Engineer: The target is a DUF4871 domain-containing protein: MKKIGTMLLFSFLITGCAQMQPDSNVPKKEVLETSSSQINAPSFFHLSVLKDVNWEEAPSFVEGKIPLKGIEGKIAMADSSIIANEQNEIMWFFLDPEMPTGKLSIIALKQGTTTPTPVLFQKETSKQTWTTSNTVDTTIKELPLVMSLPSSGLWVLNIYVNEKYYDQFVINAE
The starting minibinder is: SFTDFLRRIFSKEQLYALADIVHENAKGGSKEAVRNALRQVGQGFRDEEIDILIPFAKEIRAEEAAEQQ

This is the structural model for those sequences.
Amino acid sequence: MKKIGTMLLFSFLITGCAQMQPDSNVPKKEVLETSSSQINAPSFFHLSVLKDVNWEEAPSFVEGKIPLKGIEGKIAMADSSIIANEQNEIMWFFLDPEMPTGKLSIIALKQGTTTPTPVLFQKETSKQTWTTSNTVDTTIKELPLVMSLPSSGLWVLNIYVNEKYYDQFVINAE
Amino acid sequence: SFTDFLRRIFSKEQLYALADIVHENAKGGSKEAVRNALRQVGQGFRDEEIDILIPFAKEIRAEEAAEQQ
């Protein structure tokens, strides 16, 4: 049984009117779970960020009596619920005494997928963005961000500062 | 290895699609063409990873051809 046989099944559907199916030649590239539109992920994104993901929600910890979720001593977000398809205003904390200087970018991927997804939401334009307008460095201790994820489940957040990979952790969207 | 990683995160059908993209765009000898084509399907790779992908794509395409015999 060949995969080409499956594509031939689609070509039989094309002989029907409904039917304007390009499906006799369903492009193999669509099995990579991308849209038919052009992908706009930043050029510094590489799929290798998935290599060593631990698909468990990041541990909670307390910093200065504040419950956080993320990477102790480096970067974390307030330990609160993230609701899928909603704008979630979440305080982020920069705990690294060696924090690089630059704009913060967050590139998310859902467990079981390879599609880079923007997380940051810019209220002024009502659009998802990859990168903050703010610069982080060793003097910035906290930054409120608006987060939106398009579906529930486990998401790895890949964090970049000045377009250089910084670290990653997993969150659960409800 | 990098190729073991790719076999872990992609289904067989996805690997066949990935290999076709890499193979078709590597014909001109341009890694940039390969990188750009992969980005159009949401797949970002470093230059050294593309160096590994090119021979890997040949291996995957041979596997596909053998399965369809």
């Amino acid at each position: 049984m060949k995969k080409i046989g499956t594509m031939l099944l689609f070509s039989f559907l094309i002989t029907g009117c409904a039917q304007m199916q390009p499906d006799s030649n369903v492009p193999k590239k669509e099995v990579l779970e991308t849209s038919s539109s052009q992908i706009n992920a930043p050029s510094f994104f590489h799929l290798s960020v998935l290599k060593d993901v631990n698909w468990e929600e990041a541990p909670s910890f307390v910093e200065g009596k504040i419950p956080l979720k993320g990477i102790e001593g480096k970067i974390a977000m307030a330990d609160s619920s993230i609701i899928a398809n909603e704008q979630n205003e979440i305080m982020w904390f920069f705990l690294d005494p060696e924090m690089p200087t630059g704009k913060l970018s967050i590139i998310a991927l859902k467990q079981g997928t390879t599609t880079p997804t923007p997380v940051l939401f810019q209220k002024e334009t009502s659009k998802q963005t990859w990168t903050t307008s703010n610069t982080v460095d060793t003097t910035i201790k906290e930054l409120p961000l608006v987060m939106s994820l398009p579906s529930s489940g486990l998401w790895v957040l890949n964090i970049y500062v000045n377009e250089k990979y910084y670290d990653q952790f997993v969150i659960n969207a409800e | 290895s990098f190729t073991d990683f790719l076999r872990r995160i992609f289904s067989k059908e996805q690997l066949y699609a990935l290999a076709d993209i890499v193979h078709e765009n590597a014909k001109g000898g341009s890694k940039e063409a390969v990188r750009n084509a992969l980005r159009q399907v949401g797949q970002g790779f470093r230059d050294e990873e593309i160096d590994i992908l090119i021979p890997f794509a040949k291996e995957i395409r041979a596997e596909e051809a053998a399965e369809q015999q």
Where do they meet?

Analyst: Every structure and outcome here is computed by prediction rather than measured. Binder F5, I9, F10 and F45 gather around target L47, whose backbone hydrogen-bonds to that of binder G44. Binder F10, Q14, A17 and V41 surround another target leucine, L32. Polar contacts reach target K28, S48 and T114.

Engineer: What does S11T+V41Y+R46K+E64Y do?

Analyst: Binder S11 has no stable contact, V41 touches target K29 and L32, R46 meets target H46 and S48, and E64 forms a salt bridge with target K28. The mutant is a better predicted binder and becomes the best design so far. In a shifted pose, the larger Y41 also reaches target E33, and Y64 lies along target S24 to P27, hydrogen-bonding to the backbone. These gains may outweigh the lost bonds to target K28 and S48.

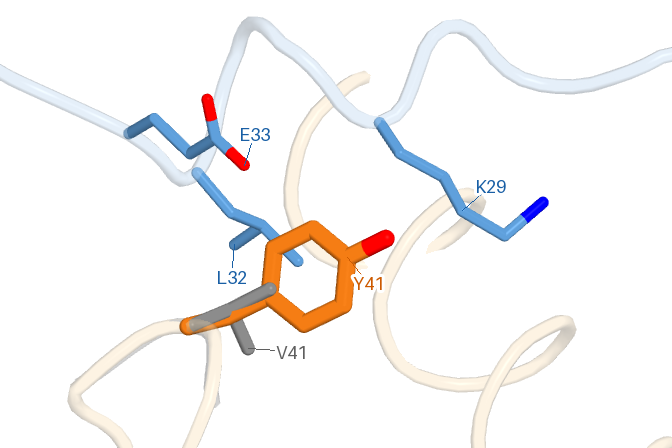
V41Y beside target K29, L32 and E33, the old binder overlaid on the new pose, with the old side chain gray, the new orange and target residues blue. In every panel, a dashed line is a polar contact in that particular model; the text counts only contacts that most of the models share.

Engineer: From there, what about I9N+K46S+Y64R?

Analyst: Binder I9 touches target T114, K46 touches target H46, and Y64 covers target S24 to P27. This is a far poorer predicted binder, with no reliable placement. Replacing several packing side chains with more polar ones may remove too much support.

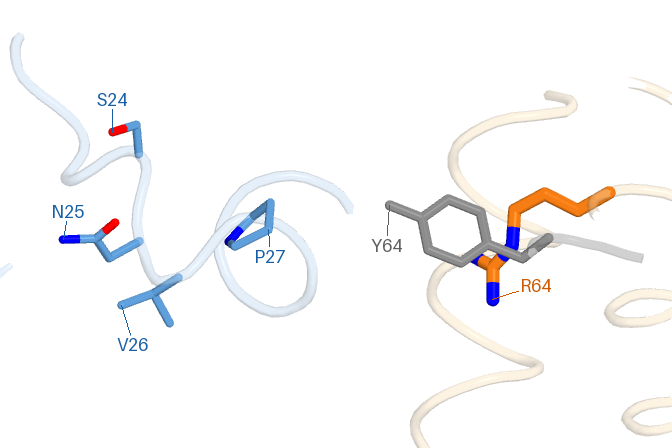
Y64R with target S24, N25, V26 and P27.

Engineer: And F5L+I9H+G42M+G44S?

Analyst: Binder F5 rests against target L47, S48, L50 and K51, and I9 against target T114. G42 grazes target F45, T114 and P116, while G44 bonds to target L47. The result is a much poorer predicted binder. Its pose is too uncertain to tell lost nonpolar packing from crowding at the glycines.

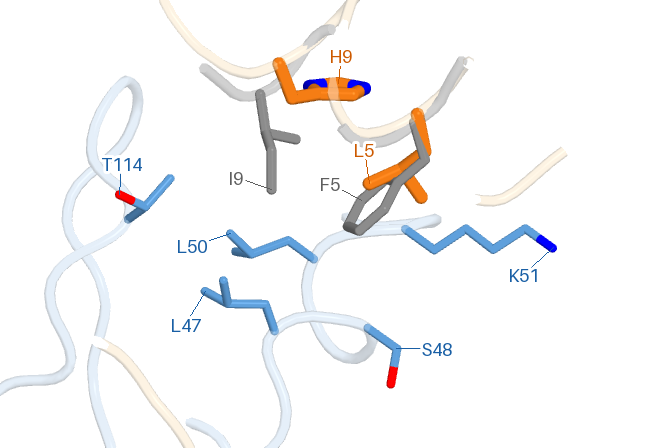
F5L+I9H overlaid on the earlier pose, with target L47, S48, L50, K51 and T114.

Engineer: How does F5Q+F10Y fare?

Analyst: Binder F5 covers the patch around target L50, and F10 spans target L32, L47 and T114. Predicted binding is far poorer, and no dependable pose emerges. Glutamine plausibly cannot replace a ring against leucines, though this mutant doesn't separate the two mutations.

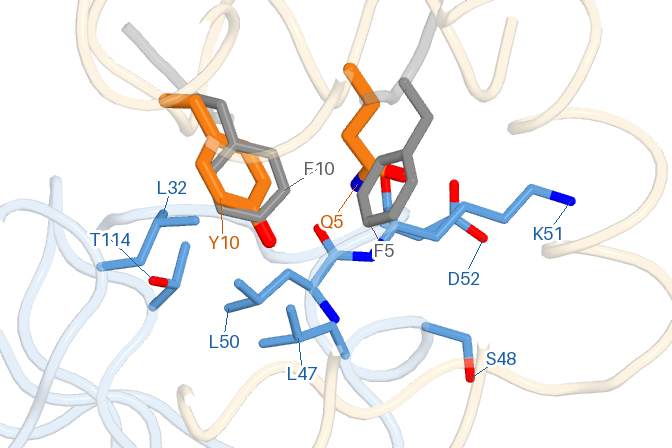
F5Q+F10Y near target L32, L47, L50, K51 and T114.

Engineer: What happens with I21F+K46R?

Analyst: Binder I21 contacts target K29, and K46 contacts target H46. The pair makes a poorer predicted binder. R46 regains its hydrogen bond to target S48, but F21 finds no lasting partner. As the binder moves, its F10 and Q14 leave target L32, and Q14 loses its bond to target V31, which probably costs more than arginine returns.

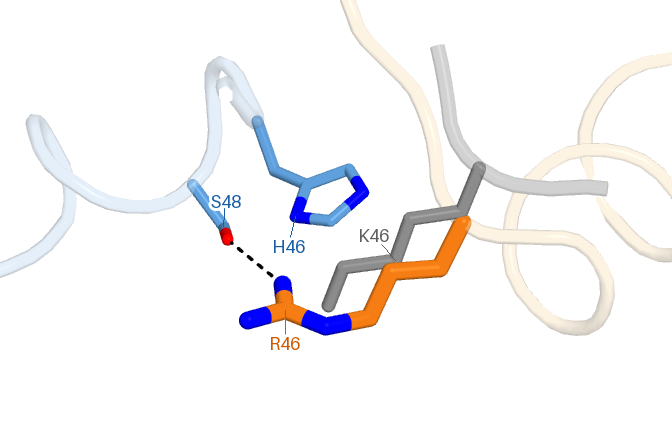
K46R with target H46 and S48.

Engineer: What about Y41I+Q43L+K46Y?

Analyst: Binder Y41 touches target K29, L32 and E33, Q43 touches target L47, and K46 touches target H46. This mutant is a better predicted binder, and all its mutations carry forward. The pose adjusts, with I41 against target L32 and T34 and L43 still on target L47. Y46 both packs against target H46 and hydrogen-bonds to it. A ring with a hydroxyl may suit that histidine, though its contribution isn't isolated.

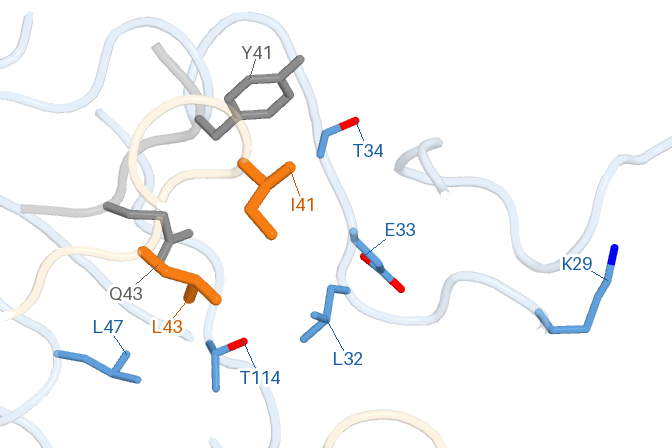
Y41I+Q43L among target K29, L32, E33, T34, L47 and T114.

Engineer: And R8Y+I41F+Y64R?

Analyst: Binder R8 bonds to the backbone of target K51, I41 sits on target L32 and T34, and Y64 now lacks a regular partner. It comes out a poorer predicted binder. Y8 loses the bond, R64 holds nothing, and F41 meets target K29, L32 and E33 in an altered pose. Tyrosine made those same contacts in an improved design, so ring size alone is a doubtful explanation.

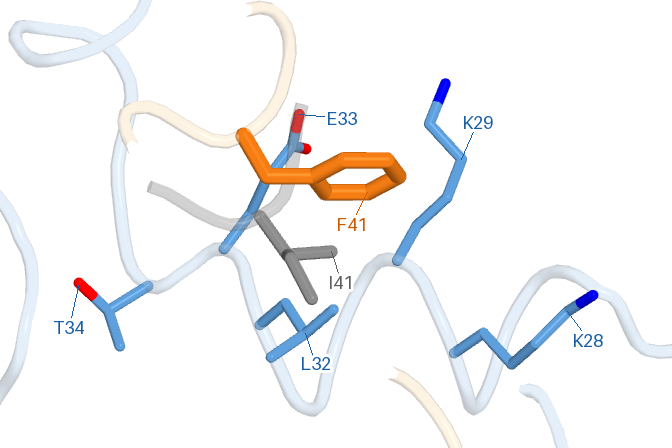
I41F with target K28, K29, L32, E33 and T34.

Engineer: What does A37G+Y46L give?

Analyst: Binder A37 has no consistent target contact, while Y46 engages target H46. The mutant is a far poorer predicted binder. The pose moves, and L46 still touches the histidine but cannot hydrogen-bond through its side chain. Glycine may also loosen the binder's third helix, so either mutation could be responsible.

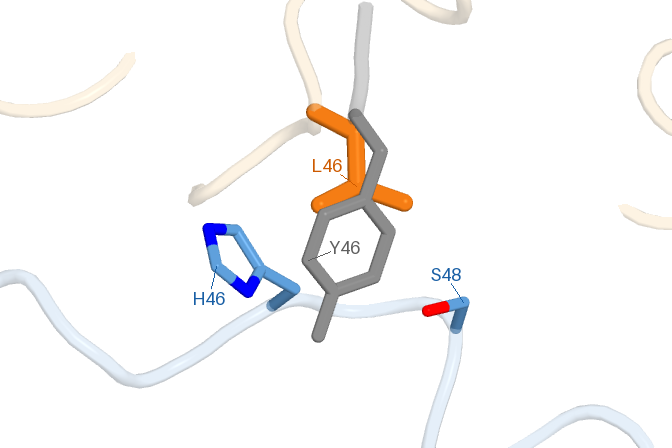
Y46L beside target H46 and S48.

Engineer: How about F10Y+L43Q?

Analyst: Binder F10 spans target L32, L47 and T114, and L43 leans on target L47. Together they yield a better predicted binder, now the best design so far. After a shift, Y10 retains target L32 and T114, and binder I9 gains target L50. The restored Q43 keeps the packing and hydrogen-bonds to target T114, including its backbone, which may explain the gain. Tolerance of Y10 here also points toward F5Q as the earlier problem, although the background differs.

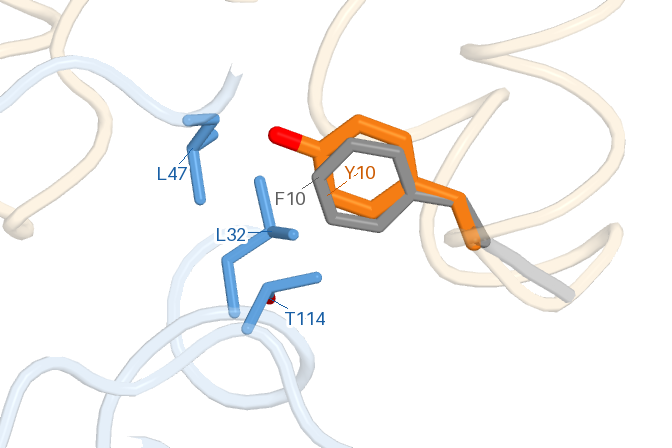
F10Y with target L32, L47 and T114.

Engineer: What about R8S+R39V?

Analyst: Both binder arginines bond to target backbone, R8 at K51 and R39 at S43 and F45. Predicted binding is about unchanged, and the mutations are not kept. Those bonds vanish, though V39 still touches target S43. Binder Y46 loses its bond to target H46, but it and binder E49 gain contacts with target S48, perhaps compensating.

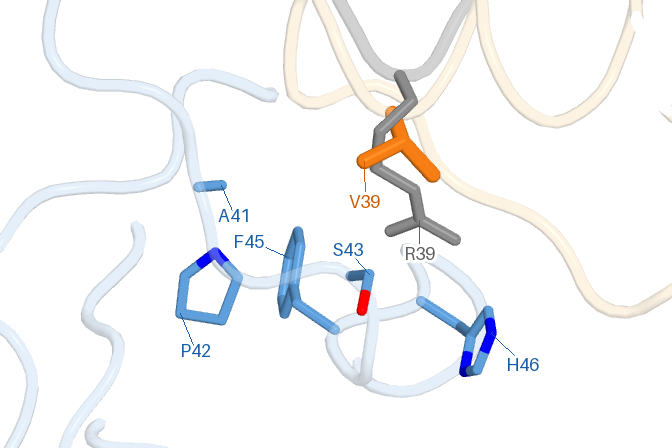
R39V near target A41, P42, S43, F45 and H46.

Engineer: And F5Y+R8Y+Y64F?

Analyst: Binder F5 covers target L47, S48, L50 and K51, R8 bonds to target K51, and Y64 has no settled contact. This one is a much poorer predicted binder. Y5 bonds to the backbone of target L47 but packs only against K51. Y8 loses its hold, F64 touches target M1, and binder I9 leaves target L50 as the pose changes. The added hydroxyl at position 5 may pull the ring off the leucines.

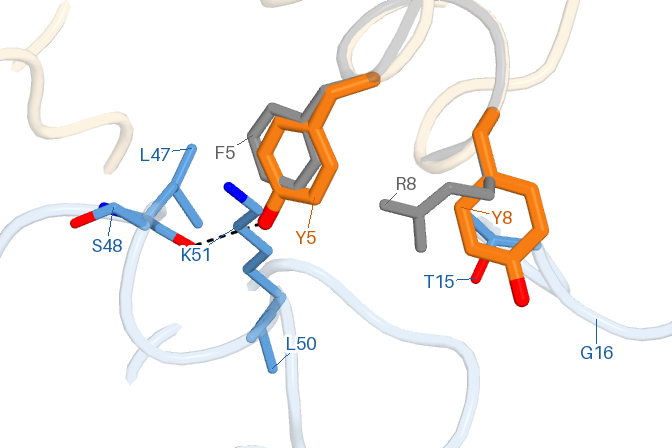
F5Y+R8Y near target L47, S48, L50 and K51, with the old binder overlaid on the new pose.

Engineer: What comes of Y16E+G42I+Q43V?

Analyst: Binder Y16 has no stable partner, G42 skims the target near P116, and Q43 links target L47 and T114. The outcome is a far poorer predicted binder, despite a salt bridge from E16 to target K28 and contact between I42 and target P116. V43 loses the bonds to target T114, and extra bulk at 42 may displace the binder loop.

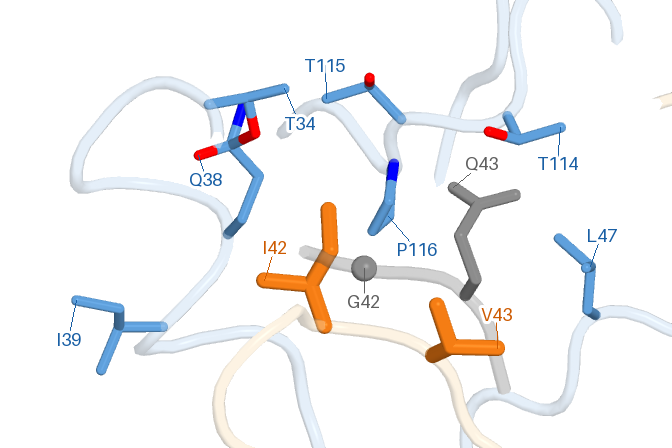
G42I+Q43V with target L47, T114, T115 and P116.

Engineer: How does Y10F+T11S+I41V+Y64E compare?

Analyst: Binder Y10 touches target L32 and T114, I41 now touches target L32 and E33, and T11 and Y64 hold nothing steadily. These reversions make a poorer predicted binder. F10 regains target L47 and E64 regains target K28, but the smaller V41 reaches only target L32. The shifted pose also costs binder Q43 its packing and a bond to target T114, possibly outweighing the salt bridge.

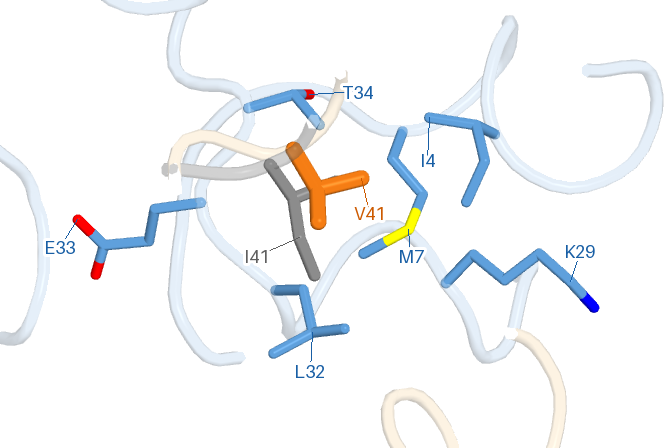
I41V with target K29, L32, E33 and T34.

Engineer: What about L18F+R39Y+E49R?

Analyst: Binder L18 rests on target L32, R39 bonds to target S43 and F45, and E49 just brushes target S48. The mutant is a far poorer predicted binder and cannot be placed with confidence. Since valine was tolerated at 39, losing arginine seems insufficient as a cause. Bulky rings or the charge reversal could matter.

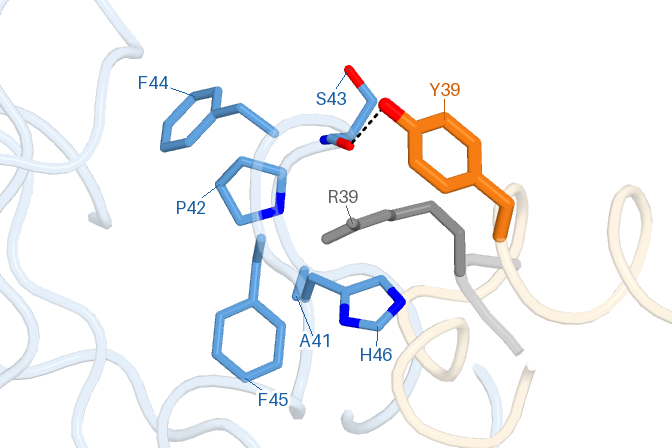
R39Y beside target A41 through H46.

Engineer: And Y46T+E49H?

Analyst: Binder Y46 packs and bonds with target H46, and E49 lies at the edge of target S48. Predicted binding is poorer. In the shifted pose, H49 remains marginal, and T46 touches the histidine without a hydrogen bond. Threonine's hydroxyl may lack the reach of tyrosine's.

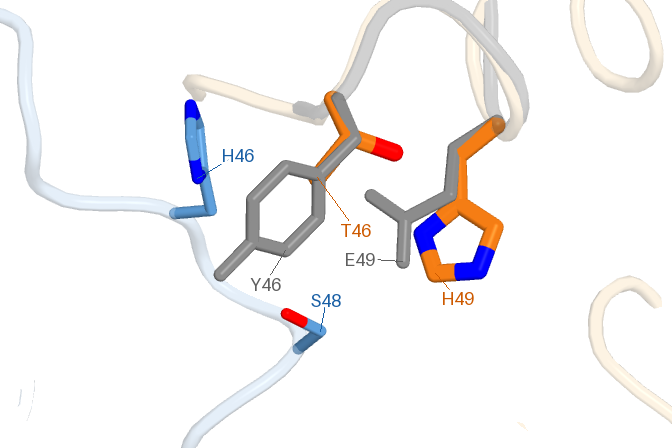
Y46T+E49H with target H46 and S48, the old binder overlaid on the new pose.

Engineer: What does E13F+G44S+Y46Q do?

Analyst: Binder E13 touches target V31, G44 bonds to target L47, and Y46 bonds to target H46. It is a poorer predicted binder. The pose changes, with F13 meeting target M1, L9 and M20. S44 keeps the backbone bond and adds packing against target F45 and H46, while Q46 keeps only packing. The lost histidine bond may contribute, but the contacts don't settle it.

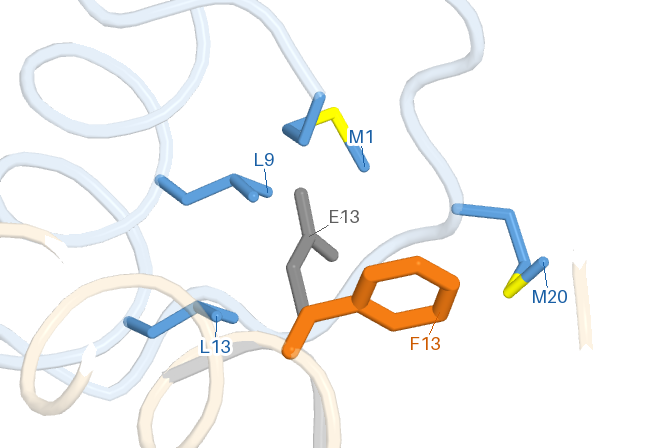
E13F near target M1, L9, L13 and M20, with the old binder overlaid on the new pose.

Engineer: Which design is best overall?

Analyst: The one carrying F10Y+S11T+V41I+R46Y+E64Y, a far better predicted binder than the start, with a confidently modelled interface: SFTDFLRRIYTKEQLYALADIVHENAKGGSKEAVRNALRQIGQGFYDEEIDILIPFAKEIRAEYAAEQQ

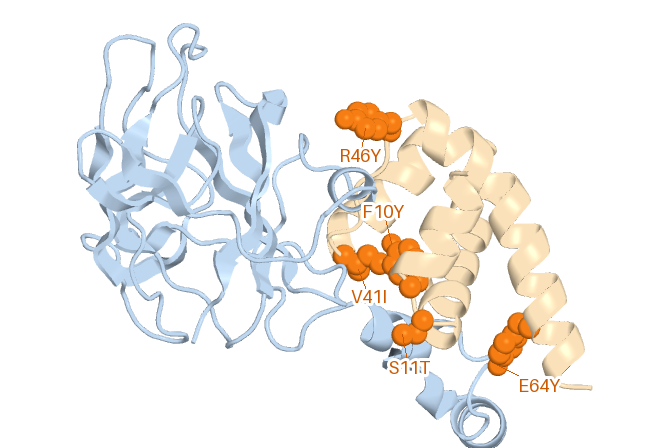
The final complex, target pale blue and binder pale orange, with side chains that differ from the start as orange spheres.

Engineer: So what does this target want from a binder?

Analyst: The predictions favor covering its leucines: binder F5, I9 and F45 over target L47 and L50, and binder Y10, Q14, A17, L18 and I41 around target L32. Beside that packing, they favor hydrogen bonds from glutamine at binder position 43 to target T114, from tyrosine at 46 to target H46, and from the backbone at 44 to target L47. The binder's arginines at 8 and 39 look replaceable, and a salt bridge to target K28 looks optional.

Because the mutations come in groups, these preferences are inferences. The predictions disfavor added polarity at binder positions 5 and 9, larger residues in place of glycines 42 and 44, and trading Y46 for leucine, threonine or glutamine.